The target is biotin--[acetyl-CoA-carboxylase] ligase from the PVC group, possibly a single domain of it.

Target sequence: MEFRFHRKETTASTNADAREGRPGDVFVAEFQTAGRGRLDHEWHAARGENLTFSVVLDAADMSPAEVATFPLVVGLAVTRAVGALLGSSFQVAVKWPNDVLVGGRKICGILCERNGDAVIAGVGLNVNQTDFPSEIAARATSLRLIAGSPFDRDGVLNGIIAEIGDMHSRWLRGGFAALRGAFAAVDCLKGREVAVLATDGDAAPIKGLCGGVQEDGSLLVGETRVYAGEAHVSEIGLTP

Starting minibinder, 72 residues: MRKIEIAEKKLRKLDNSPPPERLVRMSIKWILKKYKFSKEEKLELQKVSANNLSPEMKEILKKVVEEVEKNE

Here is the predicted structure of the unmutated complex.
């Protein structure tokens, strides 16, 4: 698959731009105004430091249930690209359902949506940013913080897009089931005691030993299949 | 490959590891629309699939076909 890159300085959302695209289009922005309230002036200095992009990919033969697994496919692709950049001494992992971690700290977030016969994968990757707001600094990282030197963002982008293209091609052929083995190798939750916090705020967390991500993209927590939420490893495995 | 065979394969995949019913129903509706199933073809799909689907999936398929036909 050939990719076409469309670049802007500022946009509302690269996923929104991608709704006008077709398979192979990549929409890249230096800044998204969707989070504008907190980024009025201090975070303009973070312009040019990270990657924010959305890629349009074919899903014409993929049902809604099949497309629901795609954030995990993108996460796997990002772990492969990041792993190639950092080398084998760094633990690069996916945290279900849509985060990529290095050394337990978030480096990338993923947001997928279906658009007709296509799926849009929105990706935000921390590349050269070294200053994070105090409320997230303990759980965030970047390629530069890890490696000790800056990265060429275009080179990083091209590497990620290549891995996304490869994983997407495999996903079209065999679905997430065909990728599940490779995903298990980068799954930071499997085999751990986890708690999954519901998005509605009032539901009790679902807790248990994590059995990993299933063929349908759900997380097995104890005997419960969880389809959405925020997963956290229970500290030291000593939950009551 | 006939559209009924494609649809049956996707239904069996759903049945093997069923997501929540809402997503199953969305996927069935998507199948019927994507492949432009007629009323007769929806009935044929139910007949062809009868021996290869769990009781739960058969009931969901029946309900979705009925719903789609009422809204056509």
């Amino acid at each position: 698959m050939e990719f076409r890159f469309h670049r802007k300085e500022t946009t509302a959302s690269t996923n929104a731009d991608a709704r006008e695209g077709r398979p192979g289009d990549v929409f890249v922005a230096e800044f998204q105004t969707a989070g504008r309230g907190r980024l009025d002036h201090e975070w303009h200095a973070a312009r040019g430091e990270n990657l924010t992009f959305s890629v349009v990919l074919d899903a014409a033969d993929m049902s809604p249930a099949e497309v629901a697994t795609f954030p995990l496919v993108v996460g796997l692709a990002v772990t492969r690209a990041v792993g190639a950049l950092l080398g084998s001494s760094f633990q690069v992992a996916v945290k279900w359902p849509n985060d990529v971690l290095v050394g337990g700290r978030k480096i990338c977030g993923i947001l997928c949506e279906r658009n007709g016969d296509a799926v849009i994968a929105g990706v935000g990757l921390n590349v050269n940013q070294t200053d994070f707001p105090s409320e997230i600094a303990a759980r965030a990282t970047s390629l530069r913080l890890i490696a000790g030197s800056p990265f060429d963002r275009d080179g990083v982008l091209n590497g990620i897009i290549a891995e996304i293209g490869d994983m997407h091609s495999r996903w079209l052929r065999g679905g997430f089931a065909a990728l599940r083995g490779a995903f298990a190798a980068v799954d930071c939750l499997k085999g751990r005691e986890v708690a999954v916090l519901a998005t509605d705020g009032d539901a009790a967390p679902i807790k248990g030993l994590c059995g990993g991500v299933q063929e349908d993209g759900s997380l097995l927590v104890g005997e419960t299949r969880v389809y959405a939420g925020e997963a956290h490893v229970s500290e030291i495995g000593l939950t009551p | 490959m006939r559209k009924i065979e494609i649809a049956e394969k996707k239904l069996r995949k759903l049945d093997n590891s069923p997501p929540p019913e809402r997503l199953v129903r969305m996927s069935i509706k998507w199948i019927l629309k994507k492949y432009k199933f007629s009323k007769e073809e929806k009935l044929e799909l139910q007949k062809v699939s009868a021996n290869n689907l769990s009781p739960e999936m058969k009931e969901i398929l029946k309900k979705v076909v009925e719903e789609v036909e009422k809204n056509e």

Nothing here is measured at the bench; all structures and binding effects are computational predictions.

Round 1 makes L23->I in the starting design, which serves as the parent, meaning the best design so far. L23, in binder helix 2, rests against target P64 and A65. Bearing this substitution, the binder is predicted to bind less strongly. I23 keeps A65 but loses P64, so a side chain that branches nearer the backbone probably fits this patch less well. L23 stays.

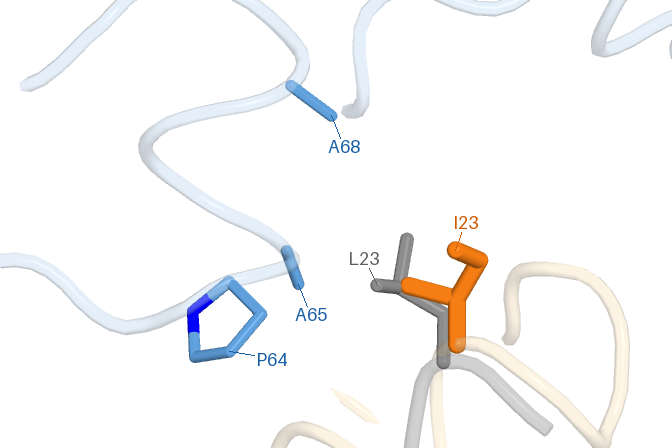
L23->I beside target P64, A65 and A68, with the old side chain gray, the new one orange and target residues blue. These views use one predicted model apiece and draw its polar contacts as dashes; only those that persist from model to model count as bonds in the text.

Round 2 tries Y35->L in helix 2, where the tyrosine only grazes target D61. The variant's predicted affinity is lower than the parent's. L35 makes no lasting contact with the target. Leucine lacks the reach and the hydroxyl of tyrosine, either of which may matter beside an aspartate. The change is dropped.

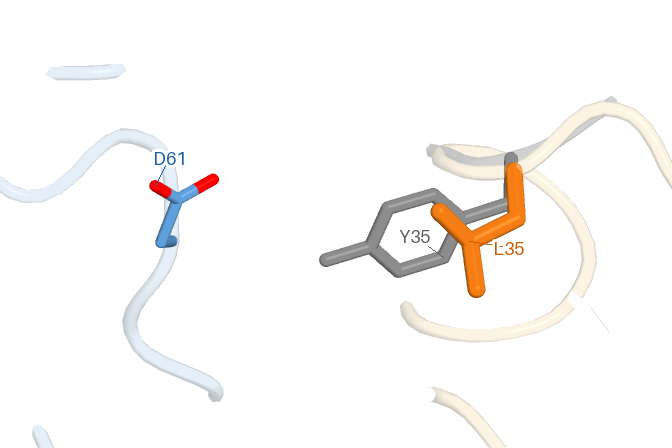
Y35->L near target D61.

Round 3 is K10->I in helix 1. K10 hydrogen-bonds to the backbone of target D61 and forms a salt bridge with target E66. Relative to the parent, the change makes a poorer binder in the model. I10 loses both interactions, as expected without a charged amine, and a new contact between binder P19 and target Y227 apparently does not compensate. K10 stays.

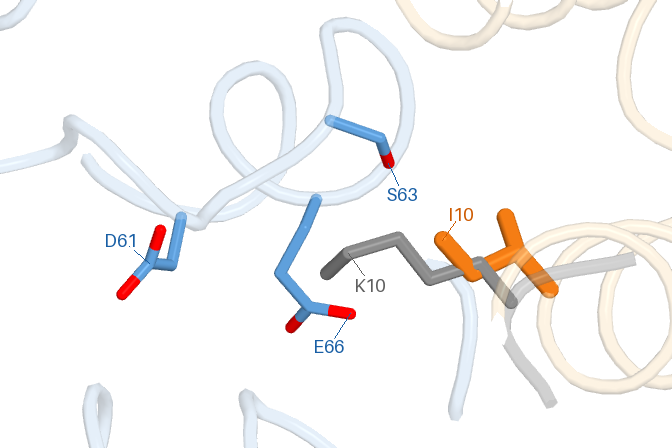
K10->I with target D61, S63 and E66.

Round 4 tests L23->E, replacing the leucine that lies on target P64 and A65. With this change applied, binding is predicted to go down. E23 has no stable partner, although binder P19 picks up target Y227. A carboxylate likely suits this small nonpolar surface poorly, and the parent keeps its leucine.

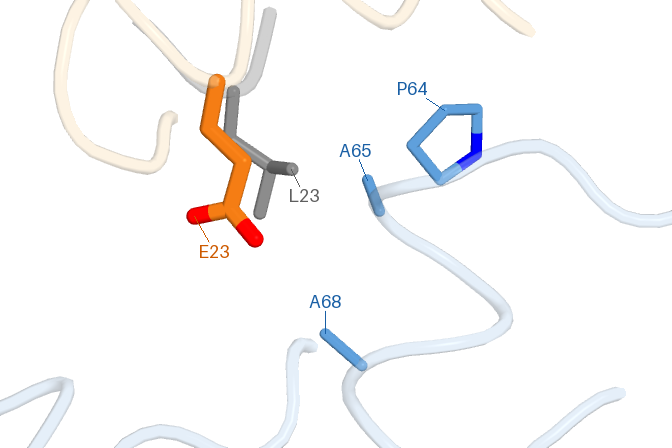
L23->E with target P64, A65 and A68.

Round 5 makes W30->R in helix 2. The tryptophan spreads across target D61, M62, S63, P64 and R114. Once arginine is in the sequence, computed affinity is far lower. The variant cannot be placed reliably on the target, so its contacts are unknown. Loss of the broad indole surface is a plausible cause, perhaps worsened by a positive charge near target R114. W30 stays.

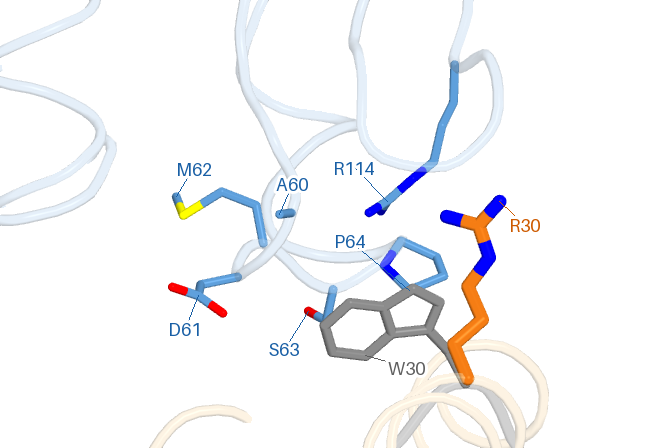
W30->R laid onto the parent's pose, with target A60 through P64 and R114.

Round 6 combines K34->R, N51->E and K63->S. K34, in helix 2, hydrogen-bonds to the backbone of target A60 and pairs with target D117. Binder N51 and K63, in helices 3 and 4, have no lasting target contact. Together the changes help predicted binding. R34 keeps the A60 bond and moves its salt bridge to target D61, while binder W30 extends onto A60. E51 and S63 of the binder remain out of contact. Arginine may draw the interactions onto a single target loop, but its share cannot be separated from the other two. All three enter the parent.

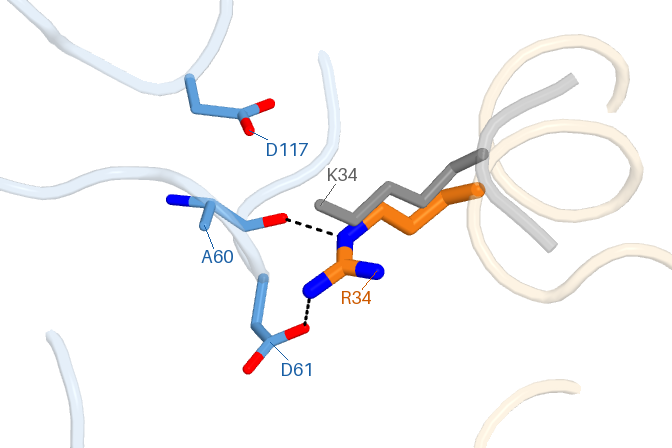
K34->R with target A60, D61 and D117.

Round 7 is K13->R in helix 1, where the lysine forms a salt bridge with target E66. With arginine here, the binder is predicted to hold the target more strongly. R13 preserves the bridge, and binder S17 now settles against target E215. The longer, broader side chain may let the neighbouring binder loop sit more favourably. R13 is carried forward.

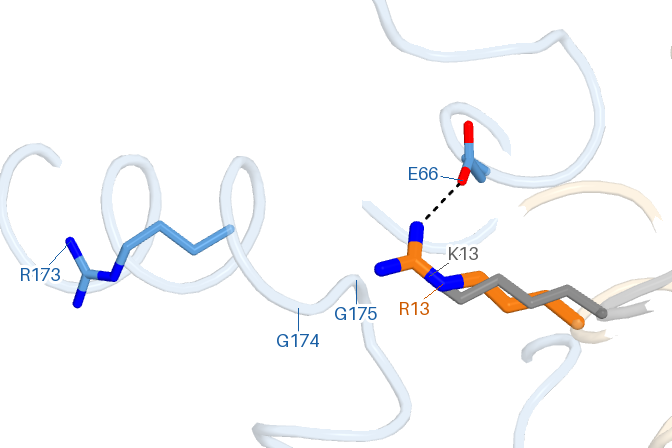
K13->R with target E66, R173, G174 and G175.

Round 8 tries P20->V in the loop between helices 1 and 2. The proline leans on target Y227. Against the parent, modelled affinity is much lower. V20 still meets Y227, so the contacts do not explain the drop. Proline's restraint on the backbone may matter in this particular sequence. The parent is unchanged.

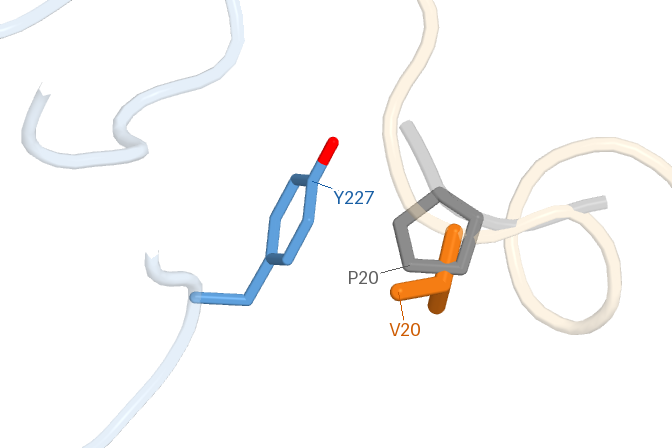
P20->V beside target Y227.

Round 9 makes L14->M in helix 1, where leucine only just reaches target A65. The change yields a better predicted binder than the parent. M14 sits fully against A65, probably because its longer, unbranched side chain closes a gap while keeping the contact nonpolar. M14 joins the parent.

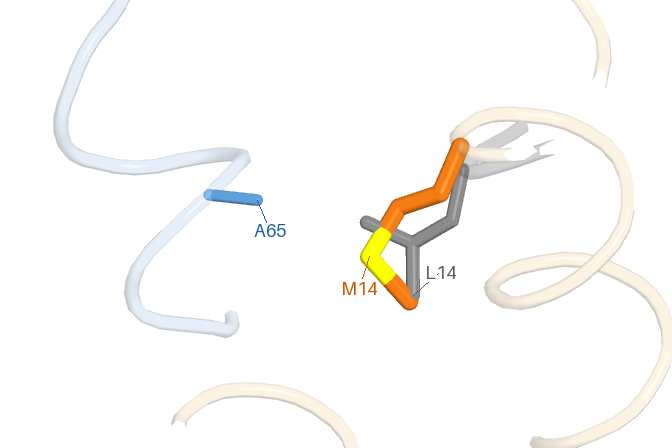
L14->M beside target A65.

Round 10 combines S17->A, K33->Q and P55->E. S17, in the binder loop, lies against target E215 and hydrogen-bonds to target R225. Binder K33 in helix 2 and P55 in helix 4 have no regular target partners. The set hurts predicted binding severely. A17 contacts target D216 and bonds to R225 through its backbone. The missing serine hydroxyl is a reasonable suspect on such a polar surface, though the other changes could affect the binder's own helices. None is kept.

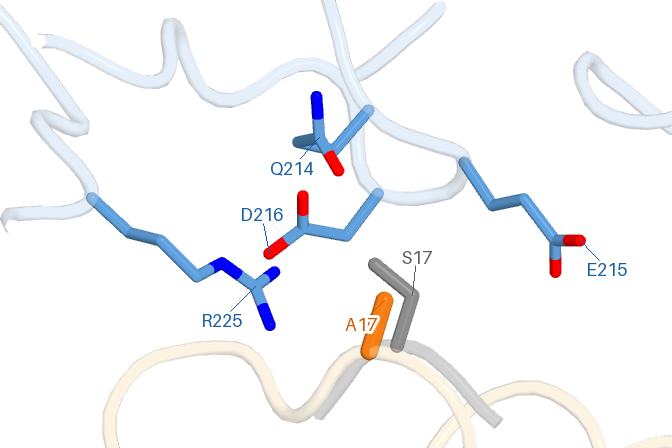
S17->A with target Q214, E215, D216 and R225.

Round 11 changes helix 1 with K10->R, R13->K and N16->Q. In the parent, K10 engages the target's D61 backbone and E66, R13 bridges to E66 and both touches and hydrogen-bonds to target G174, and N16 brushes target E215. With these applied, binding is expected to fall steeply. R10 retains the hydrogen bond and salt bridge, but K13 and Q16 disengage. Binder M14, W30 and Y35 lose their respective contacts with target A65, A60 and D61, while binder P19 gains target Y227 and binder M26 gains target P64. Such scattered effects suggest a shift across the interface that cannot be assigned to one change. The parent stands.

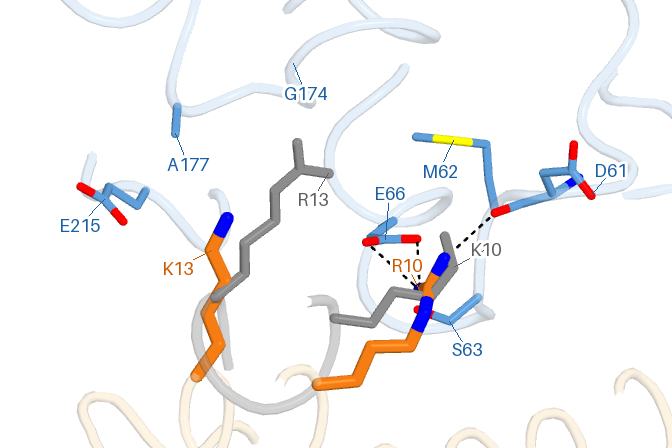
K10->R and R13->K among target residues including D61, E66, G174 and E215.

Round 12 is M26->A in helix 2, where methionine makes only glancing contact with target P64. Once alanine is in place, predicted affinity is lower. A26 is similarly marginal at P64, so the contacts offer no clear reason. The larger side chain might support neighbouring binder residues. M26 stays.

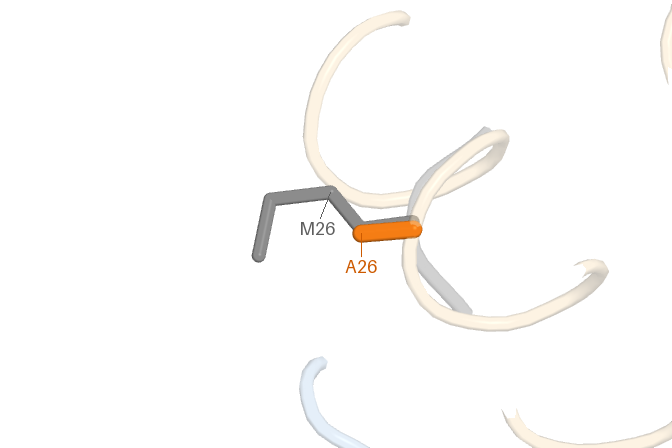
M26->A, with no target residue near enough to be drawn.

Round 13 combines K9->R, P19->K and L23->E. K9 in helix 1 skims target R173, P19 in the loop rests on target D216, and L23 covers target P64 and A65. Bearing all three, the binder is predicted to bind far less strongly. No dependable bound arrangement emerges from which to read contacts. L23->E was already unfavourable alone and likely contributes, with the other two possibly adding to the loss. All are discarded.

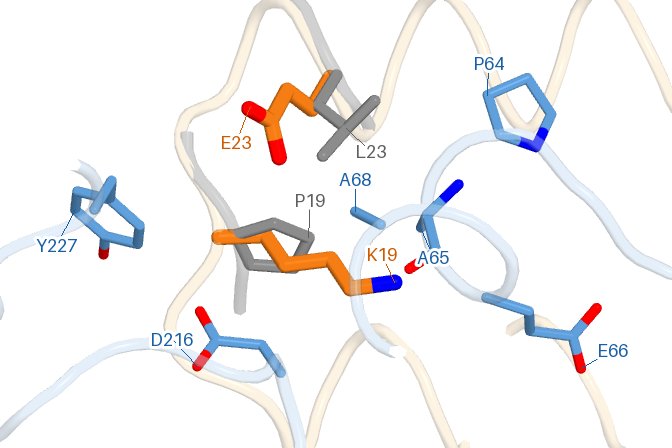
L23->E and P19->K laid onto the parent's pose, with target residues including P64, A65, D216 and Y227.

Round 14 pairs P20->V with R22->E. P20 lies against target Y227, and R22, in helix 2, has no persistent target contact. The variant's computed affinity is higher than the parent's. V20 only grazes Y227 and E22 finds no target partner, but binder S17 gains hydrogen bonds to target D216 and the backbone of target E215. The loop may be settling into a better position. Valine alone fared badly in round 8, before M14 was present, so its effect appears to depend on E22, M14 or both. The pair is carried forward.

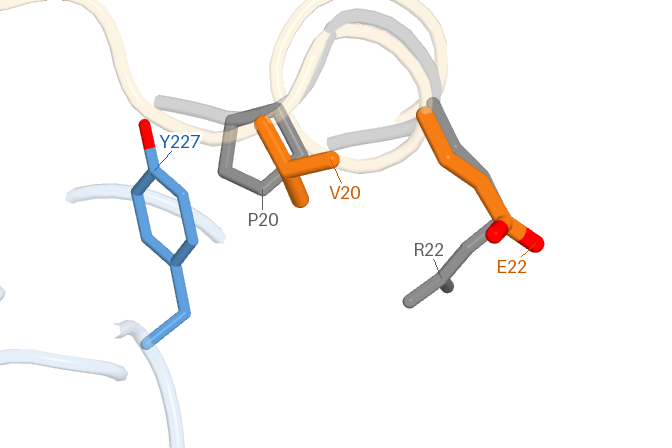
P20->V and R22->E with target Y227.

Round 15 tests R13->N with R34->K. In this parent, R13 touches target G174 and bonds to its backbone, while R34 engages the target's A60 backbone and D61. The pair makes a roughly equivalent binder in the prediction. N13 leaves the interface, K34 keeps A60 and returns to target D117, and binder S17 loses its bond to the target E215 backbone. The contacts do not explain why this costs so little, but the two arginines seem replaceable in this background. With no gain, the parent keeps both.

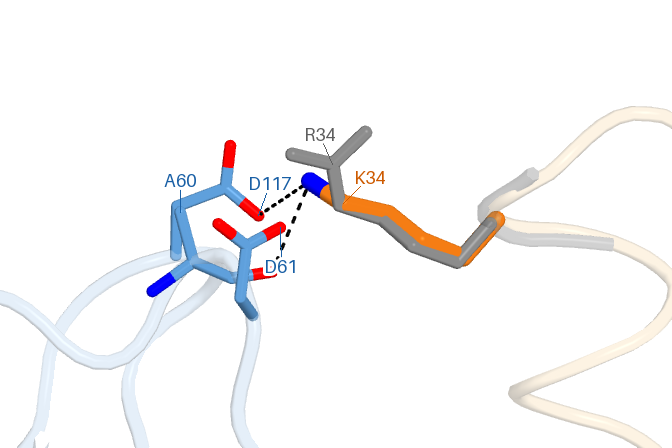
R34->K with target A60, D61 and D117.

Round 16 combines P18->E and L23->A. The backbone of loop residue P18 hydrogen-bonds to target Y227, and L23 sits on target P64 and A65. These changes greatly hurt modelled binding. The variant's placement is too uncertain to assign contacts. Alanine probably leaves the nonpolar patch uncovered, in line with the other replacements of L23, and removing the proline may loosen the loop. The effects cannot be separated, and neither change is kept.

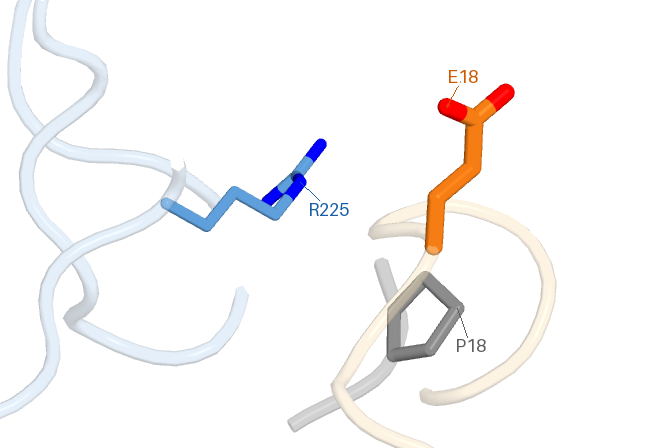
P18->E near target R225.

Round 17 makes P19->E, replacing the loop proline that rests against target D216. With glutamate here, binding is predicted to go down sharply. E19 lies against target Y227 instead, and binder S17 loses its packing with target E215 and its bonds to the backbones of E215 and D216. Repulsion from these acidic residues, added flexibility, or both may displace the loop. P19 stays.

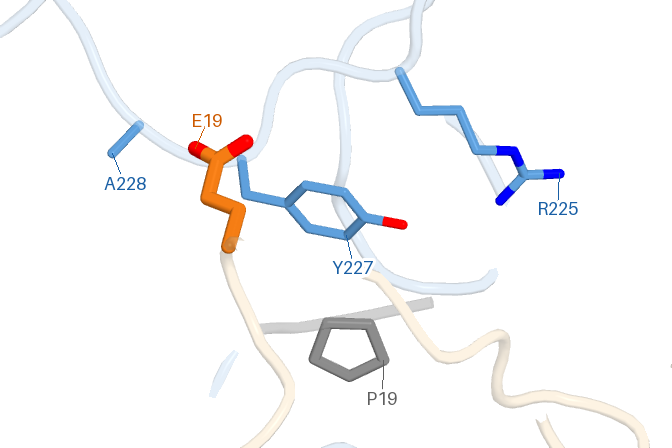
P19->E with target R225, Y227 and A228, the parent laid onto the variant's pose.

The best design overall is the one from round 14: MRKIEIAEKKLRRMDNSPPVEELVRMSIKWILKRYKFSKEEKLELQKVSAENLSPEMKEILKSVVEEVEKNE

It carries K13->R, L14->M, P20->V, R22->E, K34->R, N51->E and K63->S. It is predicted to bind far better than the starting design, and its interface is modelled with confidence.

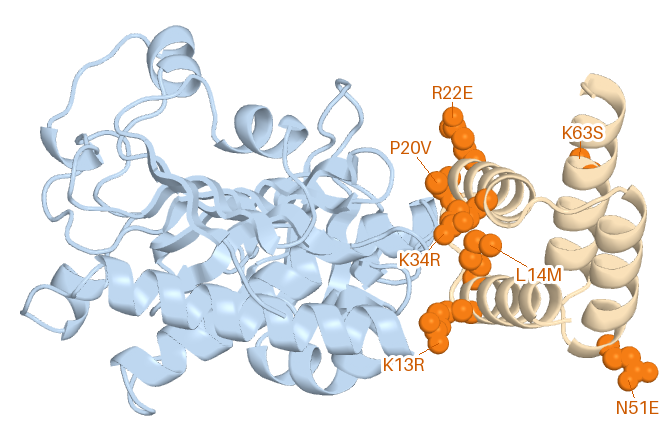
The whole final complex, with the target pale blue, the binder pale orange and side chains that differ from the start as orange spheres.

The predictions favor a binder that covers the target's A60 to E66 stretch with a nonpolar centre and a polar rim. The centre needs a broad aromatic at binder position 30 and leucine at 23 over target P64 and A65. Methionine at 14 reaches A65, whose backbone also bonds to binder S27, and methionine is preferred to alanine at 26. At the rim, the favored side chains complement target D61 and E66: lysine at 10, a basic residue at 34, and tyrosine at 35, which hydrogen-bonds to D61 in the final model. Arginine at 13 does better than lysine and ends up at target G174, although asparagine is tolerated alongside K34.

At the second patch, target E215, D216, R225 and Y227, the predictions favor a binder loop that presents a small hydrogen-bonding serine at 17, followed by prolines at 18 and 19. Valine at 20 is supported only in the company of M14 and E22. They argue against charge at 23 or 30, a smaller or differently branched residue at 23, aliphatic replacements at 10 or 35, and an acid at 19 beside the target's own acidic loop.